# Reading a Binding Site Around a Tryptophan

## The target and the starting binder

One tryptophan gives this site its character. It lies on a strand, offering a broad aromatic surface to a binder, with greasy, polar and charged neighbors around it. The protein is lactoylglutathione lyase from Mycobacteriaceae, an enzyme family known for helping to clear toxic methylglyoxal.

The target sequence, which may be one domain of the protein: MITHLNSVTVYVSDQQRSVDFYVDKLGFEIRADQDMGPAGRWIEVCPPGAATGLVLVRGDAFDRPDRVGKSADLILATGDIAAAHRTLRESGVPVTEPHPQAWGTSCIATDPDGLDVLIMQPR

The binder is a small helical protein of 77 residues. Its starting sequence: SKEYDFENMSPAEILELLARGDRDLLRQLMEGGRMQKFVQAVIRSKDPEQLKALAKLAGQNPAIHYELYQAVRELNQ

The predicted pose of the binder on its target:
Amino acid sequence: MITHLNSVTVYVSDQQRSVDFYVDKLGFEIRADQDMGPAGRWIEVCPPGAATGLVLVRGDAFDRPDRVGKSADLILATGDIAAAHRTLRESGVPVTEPHPQAWGTSCIATDPDGLDVLIMQPR
Amino acid sequence: SKEYDFENMSPAEILELLARGDRDLLRQLMEGGRMQKFVQAVIRSKDPEQLKALAKLAGQNPAIHYELYQAVRELNQ
């Protein structure tokens, strides 16, 4: 029996730029950061207290350049989408206007590599 | 099937065999915590060629990717 989703790997082009997006713009925290020399860093970021993290590694170093910007269809939840959207917009992050629906409100942000991230606040 | 003597093998030798797709080596390395110790040794070595080889293998091999994940978690704790 599966108990949880352990992690998702997100292949990136510039790890610090991606860390800045997830940590500074989306409020994630760094859970692991291991130097791997010319391969970059092995970085895991996660929402505070969350079990599941994102592993941010360089696509070129891991021989997965085809995955940069295409690693997963991420859906992230927030308790305050208006604040999240304002932070992203004011930071110059490409983000759609919040769209209300019966189940809640959502918008789509684009990470530094062109990966679309749906952000939702459930009703 | 070939039995490997890991106590007398360098990380470079192990990486070379893994890169060639040696399944007997991979199977035996996965036993008894050997893979975690091997990955930690590569990370601690800071050898540029070994680190590049490890990253490539992890990107193409889910078992190696998982062991790298575990080794990093232990090194960061």

Everything here is computed, not measured: a model predicts each complex, and the shifts in binding come from scoring those predicted interfaces.

The tryptophan is the target's W42. In the starting model, the binder's helix 5 covers it with H65, L68, Y69 and V72. Further along that helix, R73 pairs with the target's E44, and N76 reaches A32, D33 and Q34. Helix 4 lies over the target's M36, P38, F62 and D63, while helix 3 contributes I43. Each variant below is built on the running best, which at first is the starting design. Try to answer each question before reading on.

## Helix 3 and the target's Q34

Sort I43Q into one of three bins: stronger predicted binder, weaker predicted binder, or no change.

Result: Weaker predicted binder, by a large margin, so the starting design remains the running best. I43 sits on the binder's helix 3 and rests against the target's Q34. With glutamine there, the model no longer settles on a reliable placement, so there are no new contacts to compare. A likely reason is polarity: the mutation swaps a greasy side chain for one that prefers water. Because it is the only mutation, the predicted loss belongs to it.

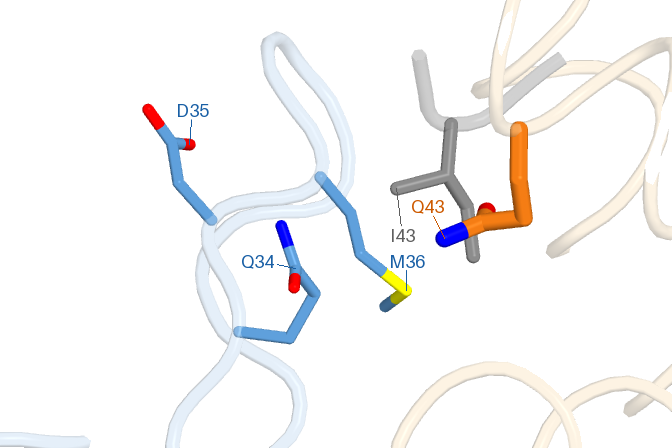
The old side chain is gray, the new one orange and the target's residues blue in this close-up of I43Q, with Q34, D35 and M36 drawn. In every panel, a dashed line is a polar contact in that particular model; some don't hold up in repeat predictions, and the text doesn't count them.

## Helix 5 beside R31, W42 and E44

Is predicted binding tighter or looser after R73W?

Result: Neither, really; the prediction is about level, and the running best stays. The binder's R73 forms a salt bridge with the target's E44 but also sits near R31, which carries the same positive charge. W73 gives up the salt bridge and lies against R31 instead, while the neighboring Y69 loses its packing on the target's N6. Perhaps the new aromatic contact, free of like charge, makes up for the lost ion pair.

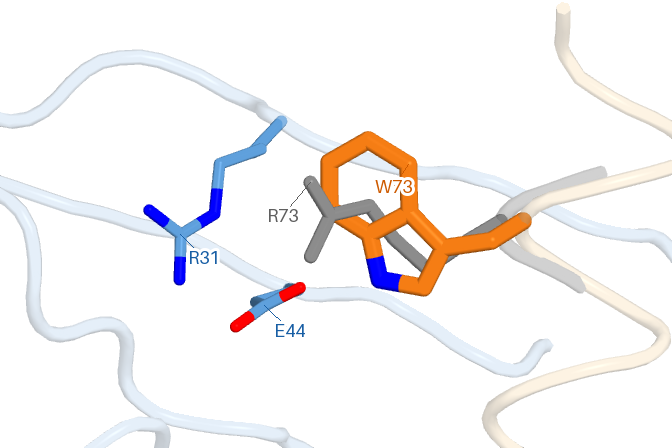
Close-up of R73W, with the target's R31 and E44.

Does predicted binding survive Y69G intact?

Result: Yes, and it improves, so G69 is carried forward in the new running best. This should surprise you. Y69 hydrogen-bonds to the target's N6 and E44 and packs against N6, S7, W42, E44 and V55. Glycine has no side chain, and G69 only grazes W42 and E44. The listed contacts therefore don't explain the predicted gain. One possibility is that the bulky tyrosine fits poorly here despite its many contacts.

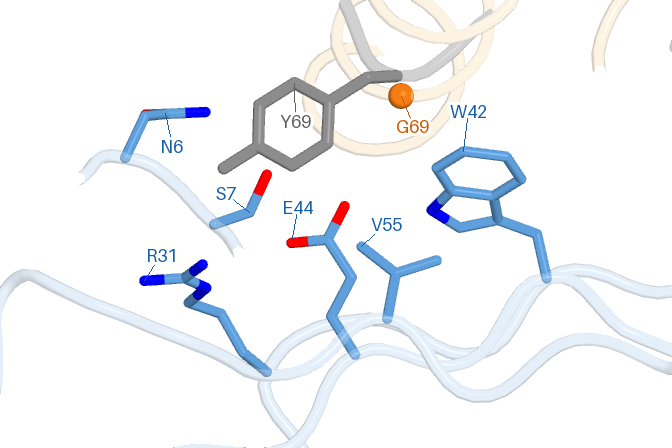
Close-up of Y69G, with the target's N6, S7, R31, W42, E44 and V55.

Can you please tell me, is the A55S, R73K variant predicted to be better, worse, or the same as the running best for binding the target?

Result: Worse, and far so; the variant is dropped. Before the change, the binder's A55 on helix 4 packs on the target's F62, and R73 pairs with E44 while sitting near R31. Afterwards the model gives no dependable arrangement, so neither new side chain can be assigned contacts. Serine is more polar than alanine, which may suit F62 less well, but lysine arrives at the same time and the two effects can't be separated.

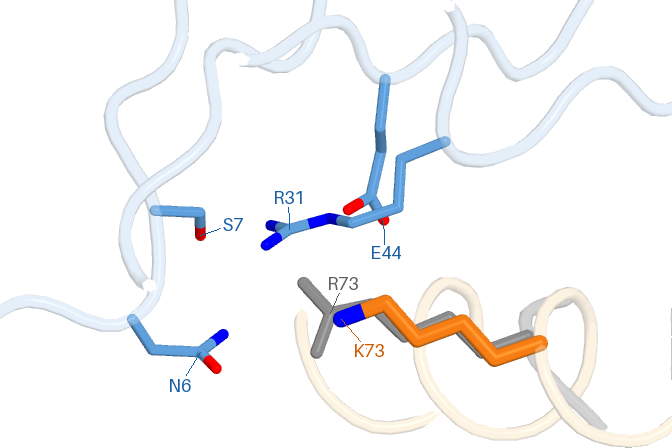
Close-up of R73K, with the target's N6, S7, R31 and E44.

## Helix 4 over P38 and D63

True or false: with K52M, K56N, L68N and L75I, the binder is no longer predicted to bind the target as well as the running best.

Result: True, it is predicted to bind less well, and the running best is unchanged. On helix 4, M52 keeps K52's packing on the target's P38 and adds A39, but N56 merely brushes A61 and D63, where K56 packed on D63. On helix 5, L68 covers M36, W42 and F62; N68 keeps only W42. I75 grazes Q34 just as L75 did. Nearby, I43 gains M36 and H65 gains V55, while H65 loses its packing on T9 and N76 its hydrogen bond to Q34. Polar asparagine in place of greasy L68 is a plausible cause, though four mutations share the result.

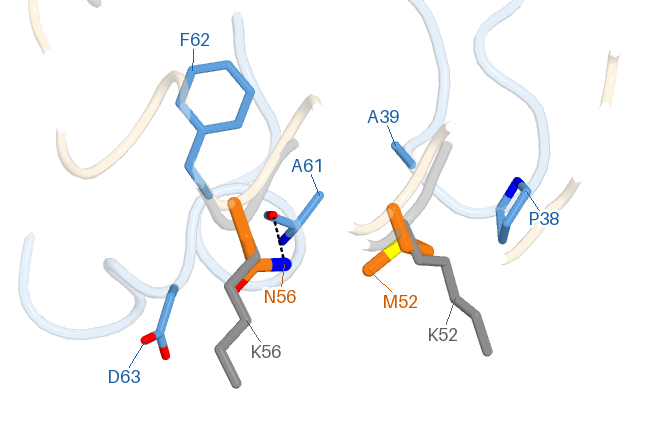
Close-up of K52M and K56N, with the target's P38, A39, A61, F62 and D63.

In which direction does the pair K52M, Q60R push predicted binding?

Result: Upward. This variant becomes the running best, carrying M52 and R60 along with G69. M52 again packs on the target's P38 and A39. At the far end of helix 4, Q60 hydrogen-bonds to D63, whereas R60 forms a salt bridge with D63, hydrogen-bonds to its backbone and packs on both D63 and R64. The arginine does sit near R64's like charge. Opposite charges meeting at D63 probably help, but the pair was tried together, so neither mutation can claim the gain alone.

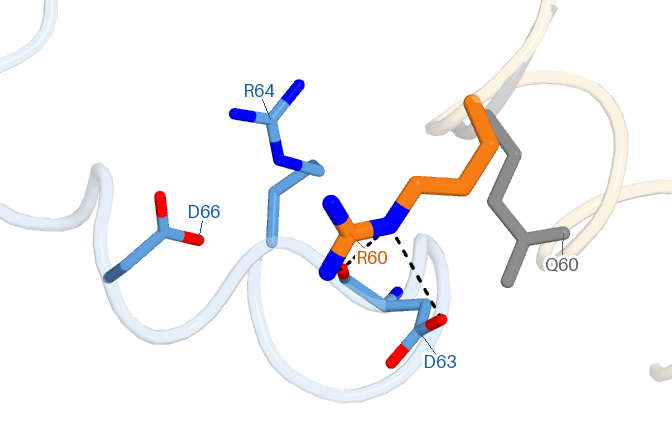
Close-up of Q60R, with the target's D63, R64 and D66.

## Helix 5 across W42

Sort H65M into one of three bins: stronger predicted binder, weaker predicted binder, or no change.

Result: No change to speak of, so H65 stays in the running best. The binder's H65 hydrogen-bonds to the target's T9 and packs on T9 and W42. M65 abandons T9 and packs on Y11, W42 and F62. Elsewhere, N76 loses its hydrogen bond to the backbone of D33. The likely reading is an even trade: polar contact is given up for greasy contact.

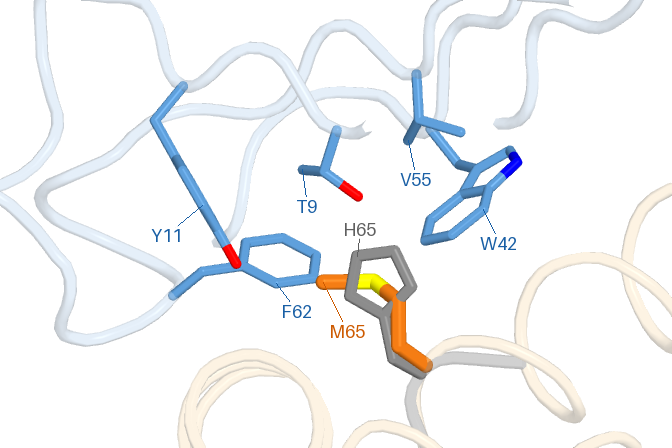
Close-up of H65M, with the target's T9, Y11, W42, V55 and F62.

Is predicted binding tighter or looser after R60Q, H65P, G69Q and R73Y?

Result: Looser, by a large margin, and the running best holds. It has R60 paired with the target's D63, H65 bonded to T9, G69 skimming W42 and E44, and R73 paired with E44. None of the replacements can be judged by its contacts, because the predicted complex is too uncertain. Proline is a reasonable suspect, since it tends to disrupt helices and position 65 lies in one. With four mutations at once, that remains a suspicion.

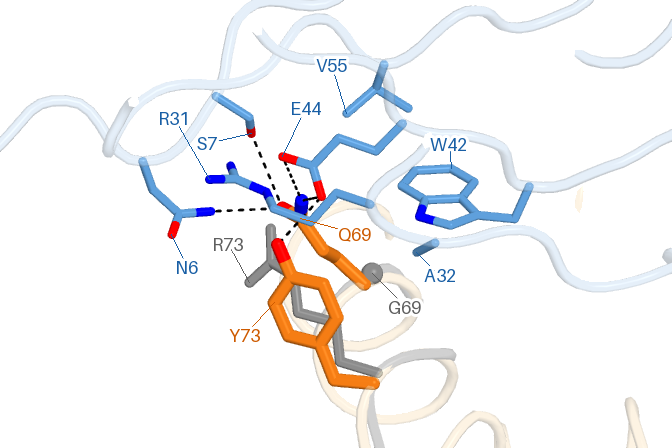
Close-up of R73Y and G69Q, with the target's N6, S7, R31, A32, W42, E44 and V55.

Does predicted binding survive G69E, N76T intact?

Result: No, it weakens, and neither mutation is kept. On paper, E69 gains a good deal: hydrogen bonds to the target's N6 and S7, and packing on W42. It also brings a negative charge close to E44, which is negative too, and that repulsion may cost more than the new bonds return. Meanwhile T76 only skims A32, D33 and Q34, losing N76's hydrogen bonds to Q34 and to the backbone of D33. Either change could be responsible.

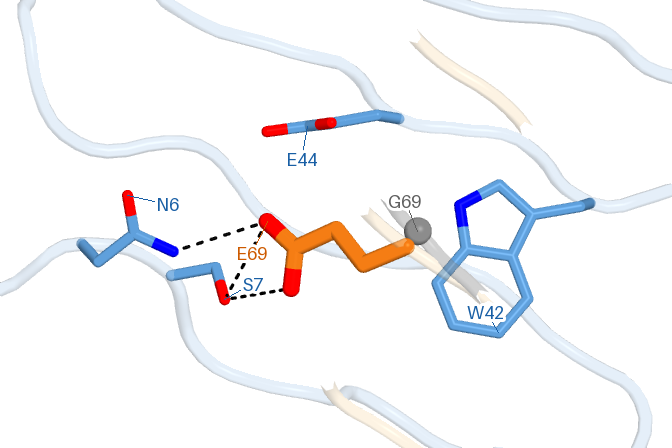
Close-up of G69E, with the target's N6, S7, W42 and E44.

Can you please tell me, is the M52A, H65M variant predicted to be better, worse, or the same as the running best for binding the target?

Result: About the same, so M52 and H65 both stay. A52 is too short to keep M52's packing on the target's P38 and A39; it just grazes P38 and A61. M65 once more exchanges T9 for Y11, W42 and F62. Since H65M alone is also predicted to be neutral, the shorter side chain at 52 seems to cost little here.

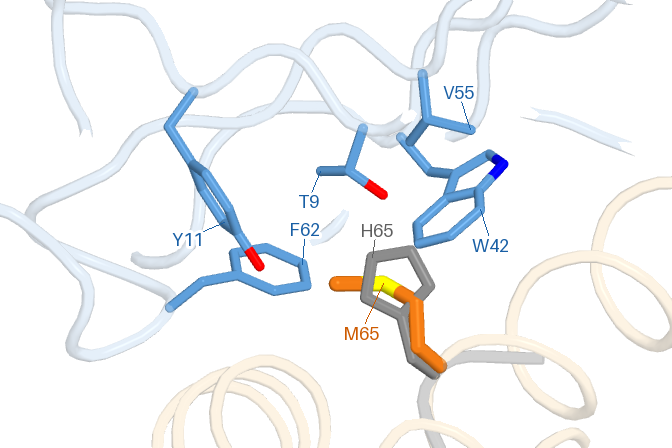
Close-up of H65M, with the target's T9, Y11, W42, V55 and F62.

## Helix 1 and helix 4

True or false: with E16D, the binder is no longer predicted to bind the target as well as the running best.

Result: False; it is predicted to bind about as well, and E16 is retained. This residue is on the binder's helix 1 and has no lasting contact with the target, before or after. Aspartate keeps the negative charge on a slightly shorter side chain, so a neutral prediction is what you would expect.

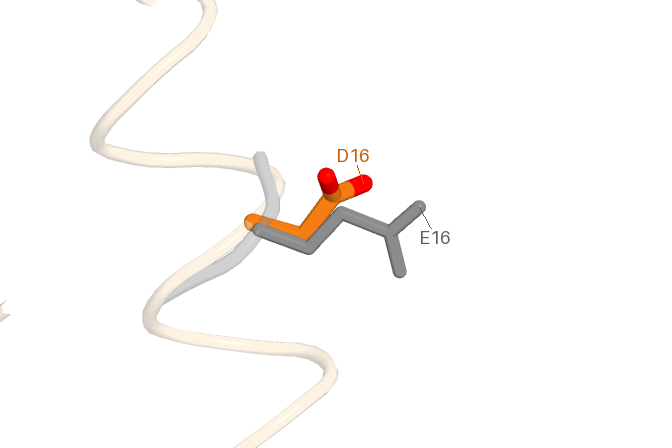
Close-up of E16D, where no target residue is close enough to be drawn.

In which direction does M52V push predicted binding?

Result: Nowhere much; it stays about level, and M52 remains. Valine still packs on the target's P38 but lets go of A39. Both side chains are greasy, which probably explains why the swap is tolerated.

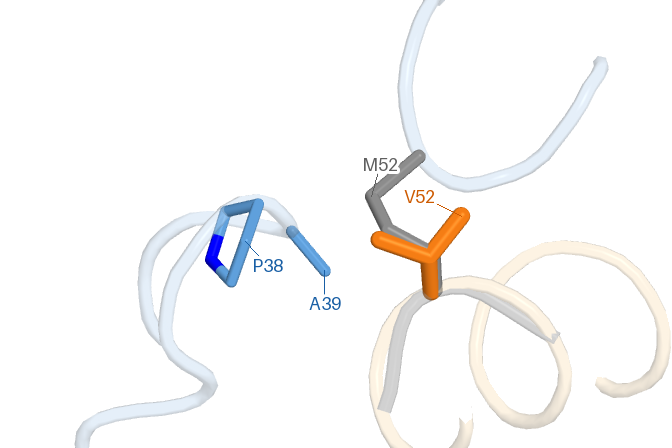
Close-up of M52V, with the target's P38 and A39.

## Helices 4 and 5 together

Sort L51W, R60K, Y66N and R73N into one of three bins: stronger predicted binder, weaker predicted binder, or no change.

Result: Weaker predicted binder, and the running best stands. W51 spreads over the target's D35, M36 and G37, where L51 packs on M36 alone. K60 keeps the salt bridge with D63 but loses the backbone hydrogen bond and the packing on R64. N73 gives up the salt bridge with E44 and only skims A32 and E44. Position 66 has no steady contact either way. Around them, I43 loses Q34, and N76 loses its bonds to Q34 and the backbone of D33. The lost charge pairing at E44 may contribute, but the mutations can't be untangled.

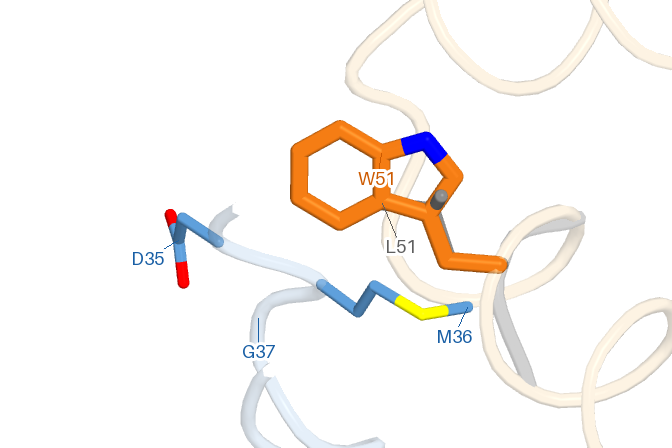
Close-up of L51W, with the target's D35, M36 and G37.

Is predicted binding tighter or looser after P48V, R60N?

Result: Looser, so P48 and R60 are kept. V48 still packs on the target's P38, much as P48 does. N60 retains a hydrogen bond to D63 but, being uncharged, can't form R60's salt bridge. H65 gains packing on F62, evidently not enough to compensate. The lost ion pair is the likelier cause, though the variant doesn't isolate it.

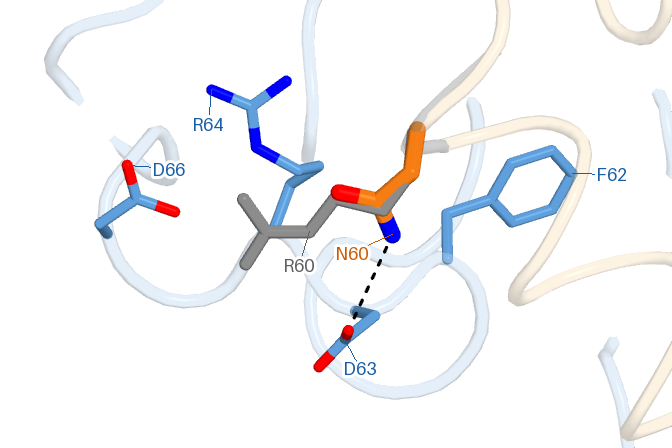
Close-up of R60N, with the target's F62, D63, R64 and D66.

Does predicted binding survive A55E, R60D, R73I and N76L intact?

Result: No, it weakens drastically, and the running best is untouched. The model finds no trustworthy placement, so the new contacts are unknown. What is lost is clear: A55's packing on the target's F62, the salt bridges from R60 to D63 and from R73 to E44, and N76's hydrogen bonds. Charge offers a sensible explanation, since D60 would bring a negative side chain to a position that faces negative D63. The other mutations may matter as much.

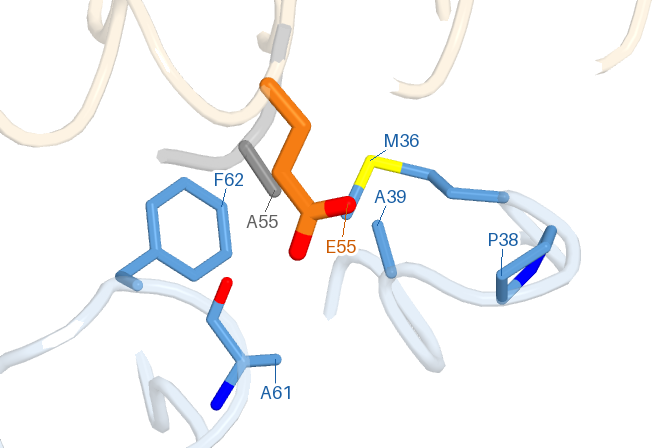
Close-up of A55E, with the target's M36, P38, A39, A61 and F62.

Can you please tell me, is the E3R, H65M, L68I, N76Q variant predicted to be better, worse, or the same as the running best for binding the target?

Result: Better, and all four mutations are carried forward. M65 swaps the target's T9 for Y11, W42 and F62. I68 keeps W42 but drops M36 and F62. Q76 loses N76's hydrogen bonds and only brushes R31, A32 and D33, while I43 loses its packing on Q34. R3, in a loop, has no steady contact, like E3 before it. This tally doesn't explain the predicted gain. H65M alone was neutral, so the benefit comes from the other mutations or from the combination.

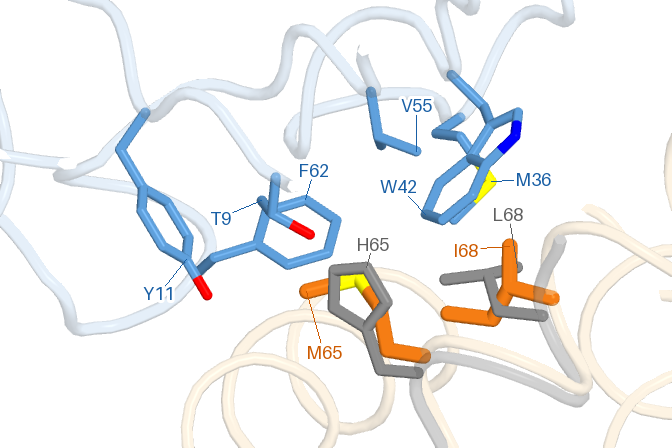
Close-up of H65M and L68I, with the target's T9, Y11, M36, W42, V55 and F62.

## The whole interface

That variant is the overall best, predicted to bind far better than the starting design. It carries E3R, K52M, Q60R, H65M, L68I, Y69G and N76Q. Its sequence: SKRYDFENMSPAEILELLARGDRDLLRQLMEGGRMQKFVQAVIRSKDPEQLMALAKLAGRNPAIMYEIGQAVRELQQ

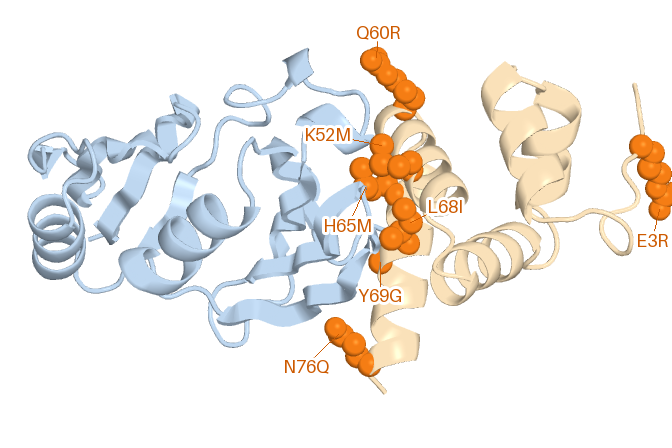
The whole final complex, with the target pale blue, the binder pale orange and the side chains that differ from the start shown as orange spheres.

## What this target wants from a binder

The predictions favor a greasy helix 5 over the target's W42, with M65, I68 and V72 in place. Position 65 accepts histidine or methionine about equally when changed alone. At 68, leucine and isoleucine both appear in running bests, while asparagine appears only in a weaker group.

On helix 4, P48 and M52 cover P38, L51 covers M36, and A55 and A58 meet F62. Position 52 is forgiving: alanine and valine look about as good as methionine. Position 55 seems to want something small and nonpolar, though serine and glutamate failed only alongside other mutations. On helix 3, keep I43 greasy; glutamine there is the clearest single loss.

Charge matters at the edges. Arginine at 60 suits negative D63, and every variant that replaces it is predicted to be weaker, always with other mutations present. R73 pairs with E44, yet tryptophan alone is tolerated, so that salt bridge isn't proven essential.

Finally, avoid judging a mutation by its contacts alone. Glycine at 69 beats a well-connected tyrosine, and glutamate or glutamine there appears only in weaker variants. All of this is what the model favors; whether any of these designs really binds is unknown.